Design review of a minibinder against a SnoaL-like domain-containing protein

The starting design was a 68-residue minibinder that lay across a helix and the neighbouring strands of its target, a SnoaL-like domain-containing protein from Actinomycetota. All structures and binding outcomes here were computed, not measured.

Target sequence: MATEPRDSLGPPSGTVDPAGSADRERCPMSSYRFAVQWLKAFRESAEKVCALYADEFLFEDLILDQSITDKAELHRVFAPYANADRDNGIGINLFRIDEYLGDARSGLIRWTWEPDGAAAFLGVPTGGRPFATSGQTFHVYDADGRIRRESTYWDAVAPLHTLGLPVSAHGGITAPVLAATH

Starting design: GLESFEAYVRKKDDPDDFFIANLPESMLTEENVEELKEFLEEDEDYEIVAEAETEEEREELKEFVRSL

A model of the two together, with the target as the first chain:
Amino acid sequence: MATEPRDSLGPPSGTVDPAGSADRERCPMSSYRFAVQWLKAFRESAEKVCALYADEFLFEDLILDQSITDKAELHRVFAPYANADRDNGIGINLFRIDEYLGDARSGLIRWTWEPDGAAAFLGVPTGGRPFATSGQTFHVYDADGRIRRESTYWDAVAPLHTLGLPVSAHGGITAPVLAATH
Amino acid sequence: GLESFEAYVRKKDDPDDFFIANLPESMLTEENVEELKEFLEEDEDYEIVAEAETEEEREELKEFVRSL
């Protein structure tokens, strides 16, 4: 009801807080701890990070065109993040949280990803070159605090440009040269 | 004062098993730094091995982490 002018109703509205005082007074660190736990769980194991998701969930990575509702598939997608060998796969997975807005119902996490020793990025060998990228992950939590929805957007262009692909971080993407090499 | 906060957290039995925990600028207070460190120390398998409170210290810690 958008018609709560303070002067129009008989009983004082001060006896009830319709905005929900728990939402307004929640400790930001209590929800932020979950974001830290989420990133820590990636380093620990796919089992631990998957346990943070509700039984019924939707995981989306909109850059990689992933849409996942099955825990076994989520496990396979997450397993590389626990890798401790700098010479394998995505190397050692390192995230930093650049911004956080969240509460008991949802969280928006802006992050920087800077893997250590990644051997390849999206099939492109790194040659040992460092790279980083950034993105945003949006979570919706269920009543038990588990992730029911996740949507991630991130910048694939900057790392590909750093690795020598014919893309531009300024003004657009040039014609894909990689299609010609197949 | 505080320009940033970043903690490098390592598993006690496996020094290759580590992660970075930080506070973004919008949450950067001495109280929140204390709460984050207390939370990180709740897991007795891990230890905080280094902290950075400035951009210069953060860059030094990046070098430290990559040398592990």
């Amino acid at each position: 009801m958008a018609t709560e002018p303070r002067d129009s109703l008989g009983p004082p509205s001060g006896t009830v807080d319709p905005a929900g005082s728990a939402d307004r007074e929640r400790c930001p660190m209590s929800s932020y701890r979950f974001a830290v736990q989420w990133l820590k769980a990636f380093r620990e194991s796919a089992e631990k990070v998957c346990a943070l998701y509700a039984d019924e969930f939707l995981f989306e990575d909109l850059i990689l065109d992933q849409s996942i509702t099955d825990k076994a598939e989520l496990h396979r997608v997450f397993a590389p993040y626990a890798n401790a060998d700098r010479d394998n796969g995505i190397g050692i997975n390192l995230f930093r949280i650049d911004e956080y807005l969240g509460d008991a119902r949802s969280g928006l996490i802006r992050w920087t990803w800077e893997p250590d020793g990644a051997a390849a990025f999206l099939g492109v060998p790194t040659g040992g070159r460092p790279f980083a990228t950034s993105g945003q992950t949006f979570h919706v939590y269920d009543a038990d605090g588990r992730i029911r929805r996740e949507s991630t957007y991130w910048d694939a262009v900057a790392p590909l440009h750093t690795l020598g692909l014919p893309v531009s971080a300024h003004g657009g993407i040039t014609a894909p040269v990689l299609a010609a090499t197949h | 004062g505080l320009e940033s906060f970043e903690a490098y957290v390592r598993k006690k039995d496996d020094p290759d098993d580590f992660f970075i925990a930080n506070l973004p600028e919008s949450m950067l207070t001495e109280e929140n730094v204390e709460e984050l460190k207390e939370f990180l120390e709740e897991d007795e398998d891990y230890e905080i091995v280094a902290e950075a409170e400035t951009e210069e210290e953060r860059e030094e810690l990046k070098e430290f982490v990559r040398s592990l």

The binder's second strand ran through the middle of the interface, with Phe18, Phe19, Ile20 and Asn22 facing the target. The following loop and first helix covered the target's Met29, Tyr32 and Val36. The binder's Asp43 and Tyr46 met the target's Lys40 and Glu44, and its second helix reached the target's Arg86, Glu114 and Asp116. Each trial applied swaps to the best design so far, called the working design.

Trial 1 combined F18Q, A21M and P24Y. Phe18 had rested on the target's Ile92 and Leu94, Ala21 had grazed its Val36, and Pro24 had sat against its Tyr32, Asp98 and Glu99. The set was predicted to worsen binding greatly. No reliable pose emerged, so the cause is uncertain, though losing an aromatic contact and a rigid loop residue could both have mattered.

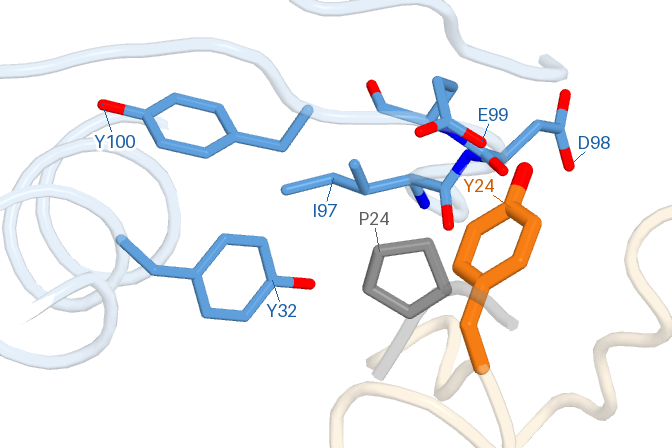
P24Y laid onto the earlier pose near target Tyr32, Asp98 and Glu99, with the old side chain gray, the new one orange and target residues blue. Only one of the repeated predictions is pictured each time, with dashes for its possible hydrogen bonds; the discussion ignores those that don't recur across predictions.

Trial 2 made E6A, F18D and L23Y. Glu6, in the first strand, had brushed the target's Arg96, Phe18 had covered its Ile92 and Leu94, and the loop residue Leu23 had touched its Met29 and Tyr32. The binder showed a large loss in computed affinity and could not be placed with confidence. A carboxylate on a hydrophobic patch was one plausible cause.

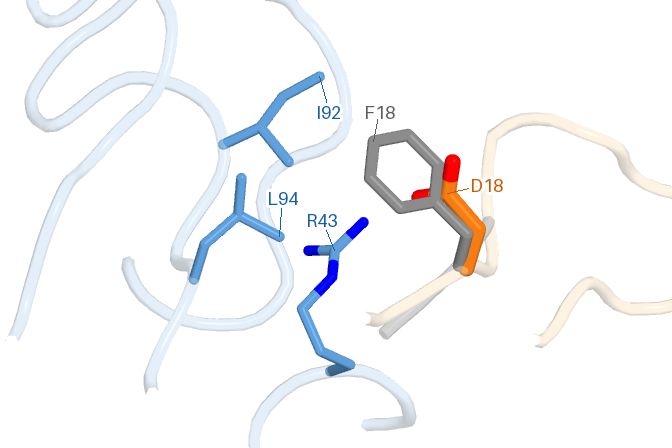
F18D laid onto the earlier pose near target Arg43, Ile92 and Leu94.

Trial 3 brought together L23Y, Y46N and L68Y. Leu23 had met the target's Met29 and Tyr32, Tyr46 had lain against its Lys40 and hydrogen-bonded to its Glu44, and the terminal Leu68 had just reached its Arg86. Versus the working design, the variant was predicted to bind far worse. Its pose was unresolved, leaving crowding at position 23 and lost packing at position 46 as conjectures.

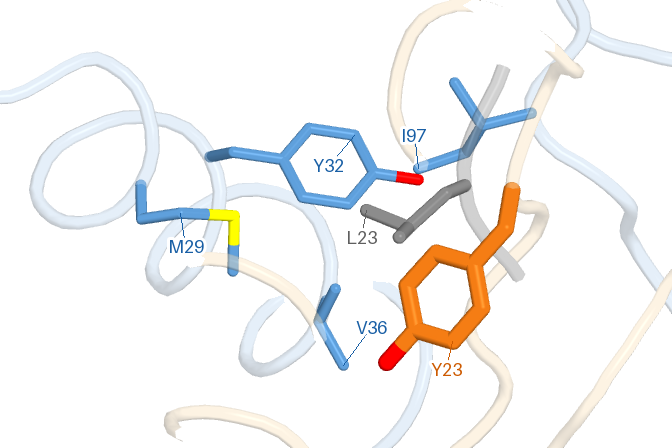
L23Y laid onto the earlier pose near target Met29, Tyr32, Val36 and Ile97.

Trial 4 introduced F39R, D43Q and Y46R. Phe39, in the first helix, had leaned on the target's Arg33 and Val36, while Asp43 had formed a salt bridge with the target's Lys40, which Tyr46 also touched. The swaps severely impaired modelled binding. There was no trustworthy pose, but adding two positive charges and removing a negative one probably suited this largely basic helix poorly.

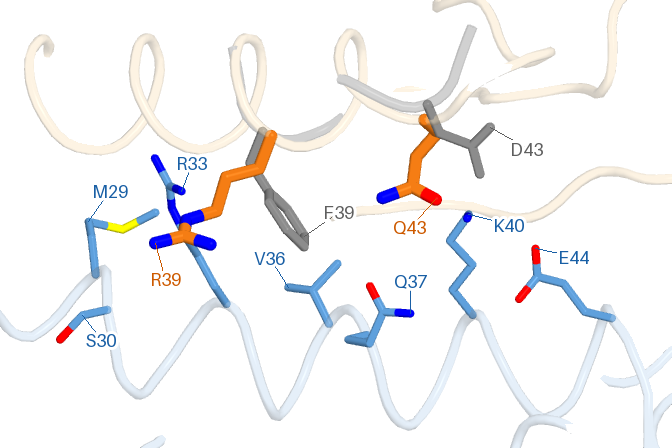
F39R and D43Q laid onto the earlier pose near target Arg33, Val36, Lys40 and Glu44.

Trial 5 was I20L, at a second-strand position that touched the target's Leu94. The prediction was that it strengthened binding, and it entered the working design. Leu20 kept the same partner, while the binder's Arg66 lost its salt bridge to the target's Asp116. Moving the side-chain branch away from the backbone may have eased the fit, but the contacts did not explain the gain.

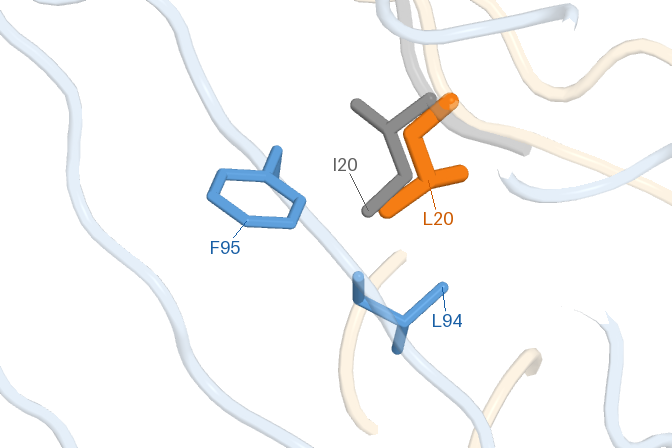
I20L beside target Leu94 and Phe95.

Trial 6 made F18Y, where Phe18 had covered the target's Ile92 and Leu94 and made a backbone hydrogen bond to its Arg43. Predicted binding stayed about the same, and the swap was not kept. Tyr18 preserved those contacts and added a hydrogen bond to the target's Asp116. The ring probably did the useful work, with the new bond merely replacing one to water.

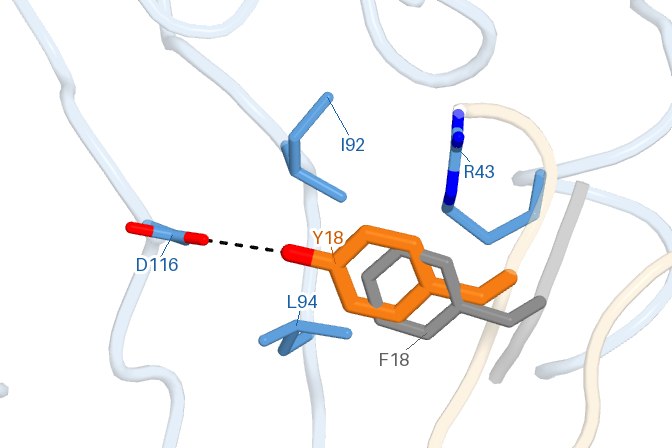
F18Y beside target Arg43, Ile92, Leu94 and Asp116.

Trial 7 combined S26H, M27W and S67R. In the working design, Ser26 had no stable partner, Met27 nestled among the target's Pro28, Met29, Tyr32 and Tyr100, and Ser67 skimmed its Arg86. Computed affinity fell sharply. His26 and Trp27 both hydrogen-bonded to the backbone of the target's Tyr100, but position 27 no longer packed against that residue or the target's Pro28. Flexible methionine may have fitted this uneven surface better than a rigid indole.

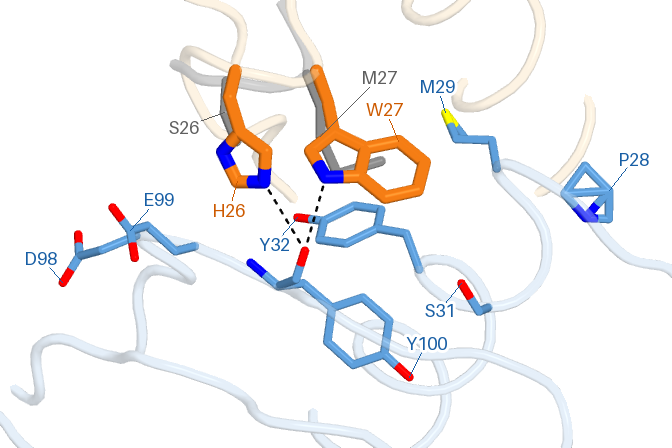
M27W and S26H near target Pro28, Met29, Tyr32, Glu99 and Tyr100.

Trial 8 was Y46T, replacing the third-strand tyrosine that lay against the target's Lys40 and Glu44. The variant was predicted to bind worse than the working design. Thr46 scarcely reached that lysine and lost the hydrogen bond to the glutamate. Tyrosine's reach and broad ring were the likely difference, and a new salt bridge from the binder's Asp17 to the target's Arg43 did not compensate.

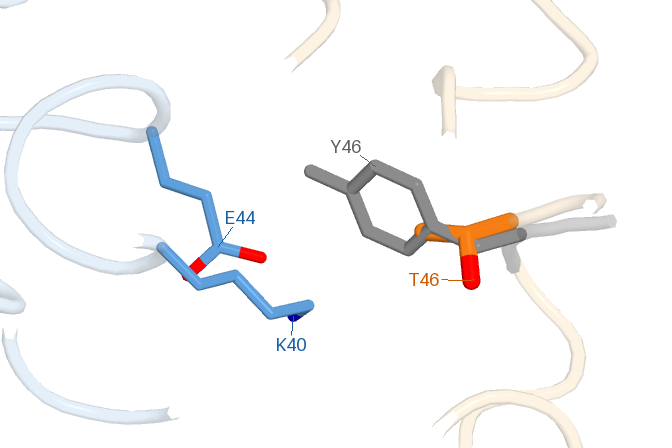
Y46T beside target Lys40 and Glu44.

Trial 9 made F19S, N32Y and R66E. Phe19 had lain along the target's Lys40 and Arg43, Asn32 had touched its Met29, and Arg66 had engaged its Arg86, Glu114 and Asp116. Together the swaps greatly impaired predicted binding. The binder's new Tyr32 additionally reached the target's Cys27, but Ser19 lost the lysine and Glu66 held no lasting contact. Both the missing ring and the reversed charge beside two target acids could have contributed.

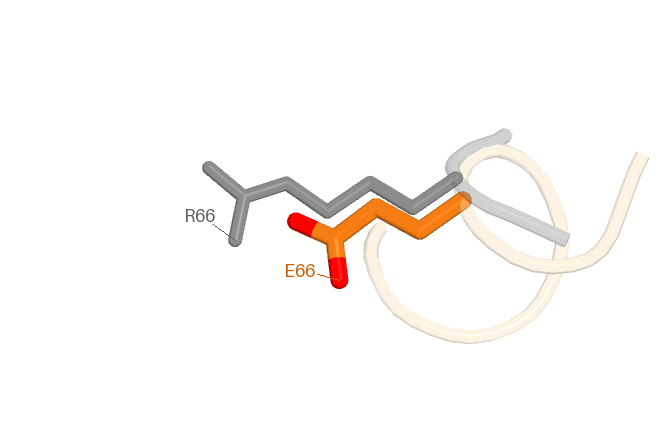
R66E, with the old binder laid onto the new pose and no target residue near enough to draw.

Trial 10 combined E6D, D17V and L20Y. Glu6 and the loop residue Asp17 had only brushed the target's Arg96 and Arg43, respectively, and Leu20 had rested on its Leu94. Modelled binding strengthened, and all three swaps were carried forward. Asp6 now formed a salt bridge with the target's Arg96, Tyr20 kept the leucine contact, and Val17 remained marginal. The binder's Asp16 gained a backbone hydrogen bond to the target's Arg43, while Arg66 lost one to the target's Arg86. A better-placed acid may have helped, though no swap was tested alone.

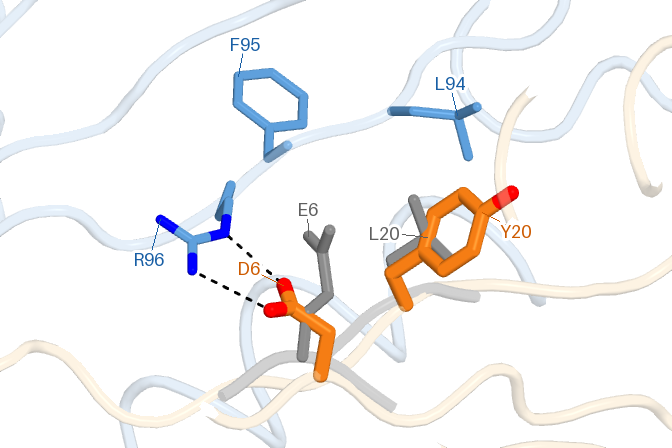
L20Y and E6D near target Leu94, Phe95 and Arg96.

Trial 11 was N22D. Asn22, in the second strand, had touched the target's Arg96, made a backbone hydrogen bond to its Tyr32 and bonded to the backbone of its Ile97. The swap was predicted to worsen binding greatly. Asp22 retained all these contacts, so they offered no explanation. One inference is that a charge was costly to shield from water here. Aspartate also lacks the amide hydrogens that asparagine can donate.

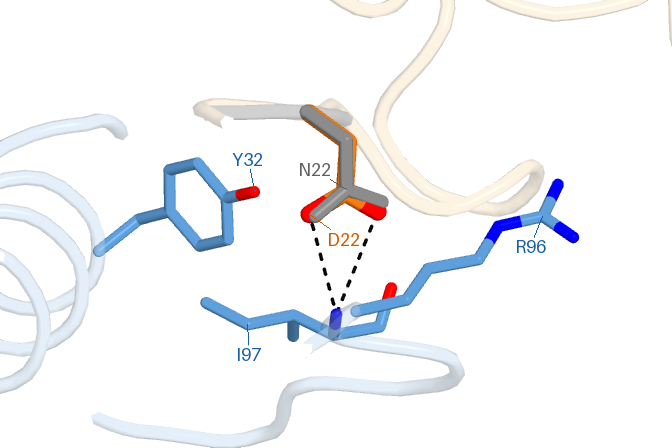
N22D beside target Tyr32, Arg96 and Ile97.

Trial 12 introduced D16N, E41L and E53Y. Asp16, in a loop, had made a backbone hydrogen bond to the target's Arg43, while Glu41 in the first helix and Glu53 in a loop had no persistent target contacts. The binder gained computed affinity, and this became the working design. Asn16 kept the bond and also touched the target's Ala84, and Val17 settled against the target's Glu44. Either the added packing or the removal of three negative charges from a very acidic binder could have been responsible.

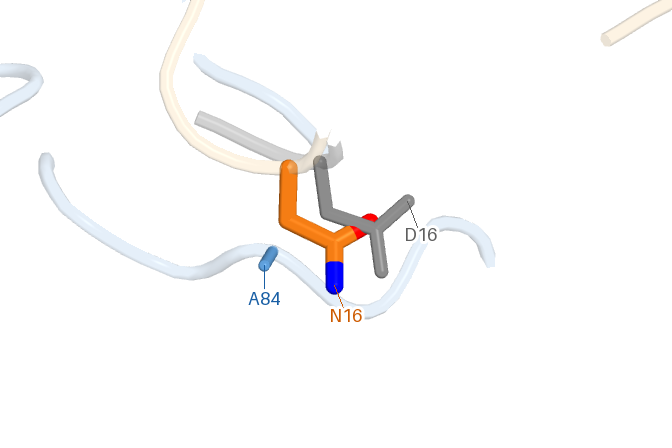
D16N beside target Ala84.

Trial 13 made F19W, L23W and M27F. Phe19 had lain on the target's Lys40 and Arg43, and Leu23 and Met27 had shared the target's Met29 and Tyr32, with Met27 also reaching its Tyr100. The variant was predicted to bind far worse. Both tryptophans kept the old partners and Trp19 added the target's Val36, but Phe27 touched only the target's Pro28. The loop may have been unable to seat the larger rings.

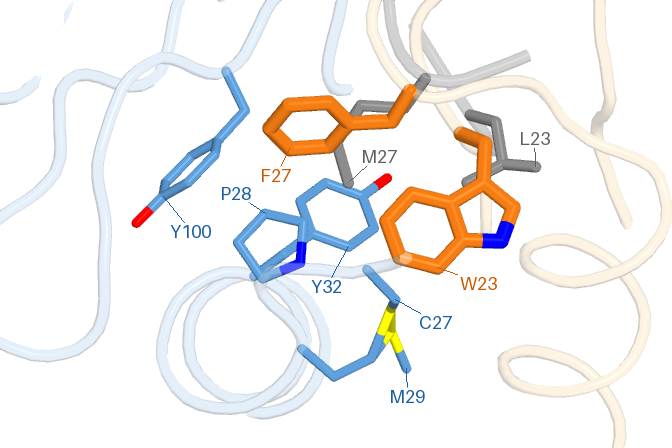
M27F and L23W near target Pro28, Met29, Tyr32 and Tyr100.

Trial 14 was D43H, at the loop aspartate that paired with the target's Lys40 while lying near the like charge of its Glu44. The swap severely impaired modelled binding. His43 hardly touched the lysine, and the binder's Tyr46 lost its packing against the glutamate. The salt bridge was apparently worth more than any relief from repulsion.

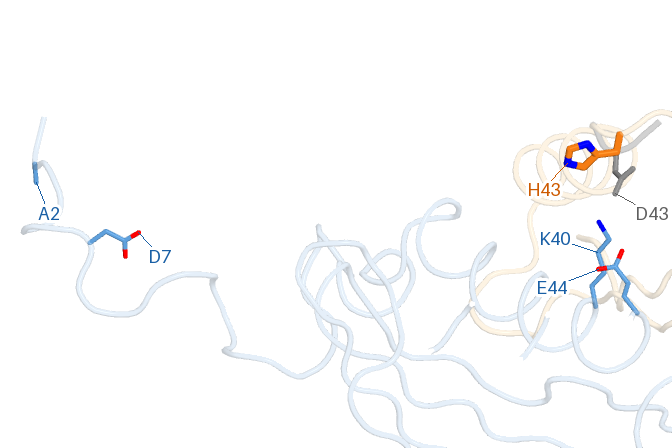
D43H near target Lys40 and Glu44.

Trial 15 combined F19Y, N32V and E35I. Phe19 had contacted the target's Lys40 and Arg43, and Asn32 and Glu35, in the first helix, had both touched the target's Met29. The prediction was weaker binding. Each new residue kept its predecessor's partners, but nearby packing shifted: the binder's Leu23 lost the target's Met29, Met27 lost the target's Tyr100, and Leu36 moved from the target's Val36 to its Met29. Two beta-branched residues, which helices tend to disfavor, may have disturbed this region.

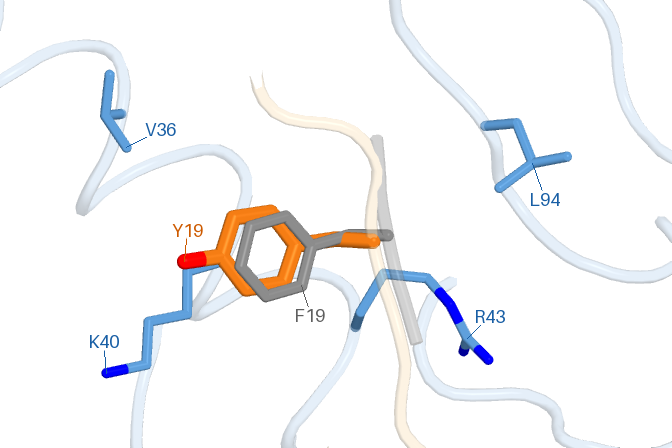
F19Y near target Val36, Lys40, Arg43 and Leu94.

Trial 16 made D43S, again replacing the salt-bridge partner of the target's Lys40. It was predicted to worsen binding. Ser43 made no sustained contact with the target. Since a small residue and a larger one had both fallen short here, the negative charge was probably what mattered, with histidine's bulk perhaps adding to its penalty.

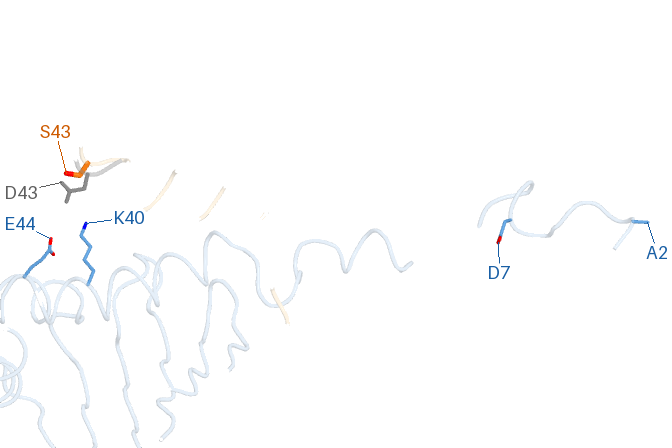
D43S near target Lys40 and Glu44.

Trial 17 introduced F5Y, N16G and Y20V. Phe5 had grazed the target's Arg96, Asn16 had engaged its Arg43 and Ala84, and Tyr20 had rested on its Leu94. Computed affinity dropped. Tyr5 stayed peripheral and Gly16 lost the backbone bond to the arginine. Val20 gained such a bond, but neither it nor Phe18 still packed against the target's Leu94. A looser loop and a shorter side chain may have let the strand shift.

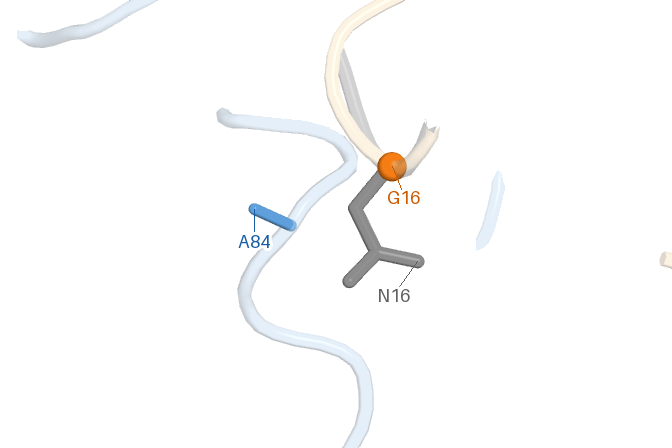
N16G beside target Ala84.

The best design came from trial 12 and carried E6D, D16N, D17V, I20Y (by way of leucine), E41L and E53Y. It was predicted to bind far better than the start, with a confidently modelled interface.

Final design: GLESFDAYVRKKDDPNVFFYANLPESMLTEENVEELKEFLLEDEDYEIVAEAYTEEEREELKEFVRSL

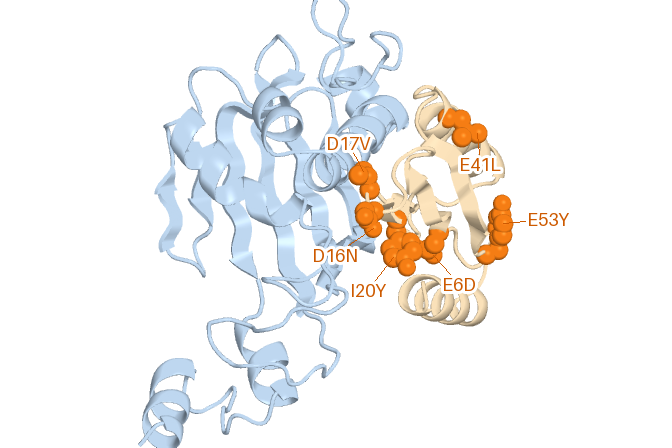
The whole final complex, with the target pale blue, the binder pale orange and side chains that differ from the start as orange spheres.

The predictions favor a binder whose central strand covers the target's Ile92 and Leu94, with phenylalanine or tyrosine at position 18 and leucine or tyrosine at 20 in preference to a beta-branched residue. Single swaps gave the clearest support for a neutral asparagine at 22 against the target's backbone, an aspartate at 43 for the target's Lys40, and a tyrosine at 46 spanning that lysine and the target's Glu44.

Evidence from combined swaps is less certain. It favors keeping the binder's Phe19, Leu23, Pro24, Met27, Phe39 and Arg66, and adopting Asp6, Asn16 and Val17 along with a less acidic surface. The changes to avoid appear to be small polar residues in place of the interface aromatics, bulky rings in the loop over the target's Met29 and Tyr32, an acid at position 22, and like charges facing the target's Arg33, Lys40 or Glu114.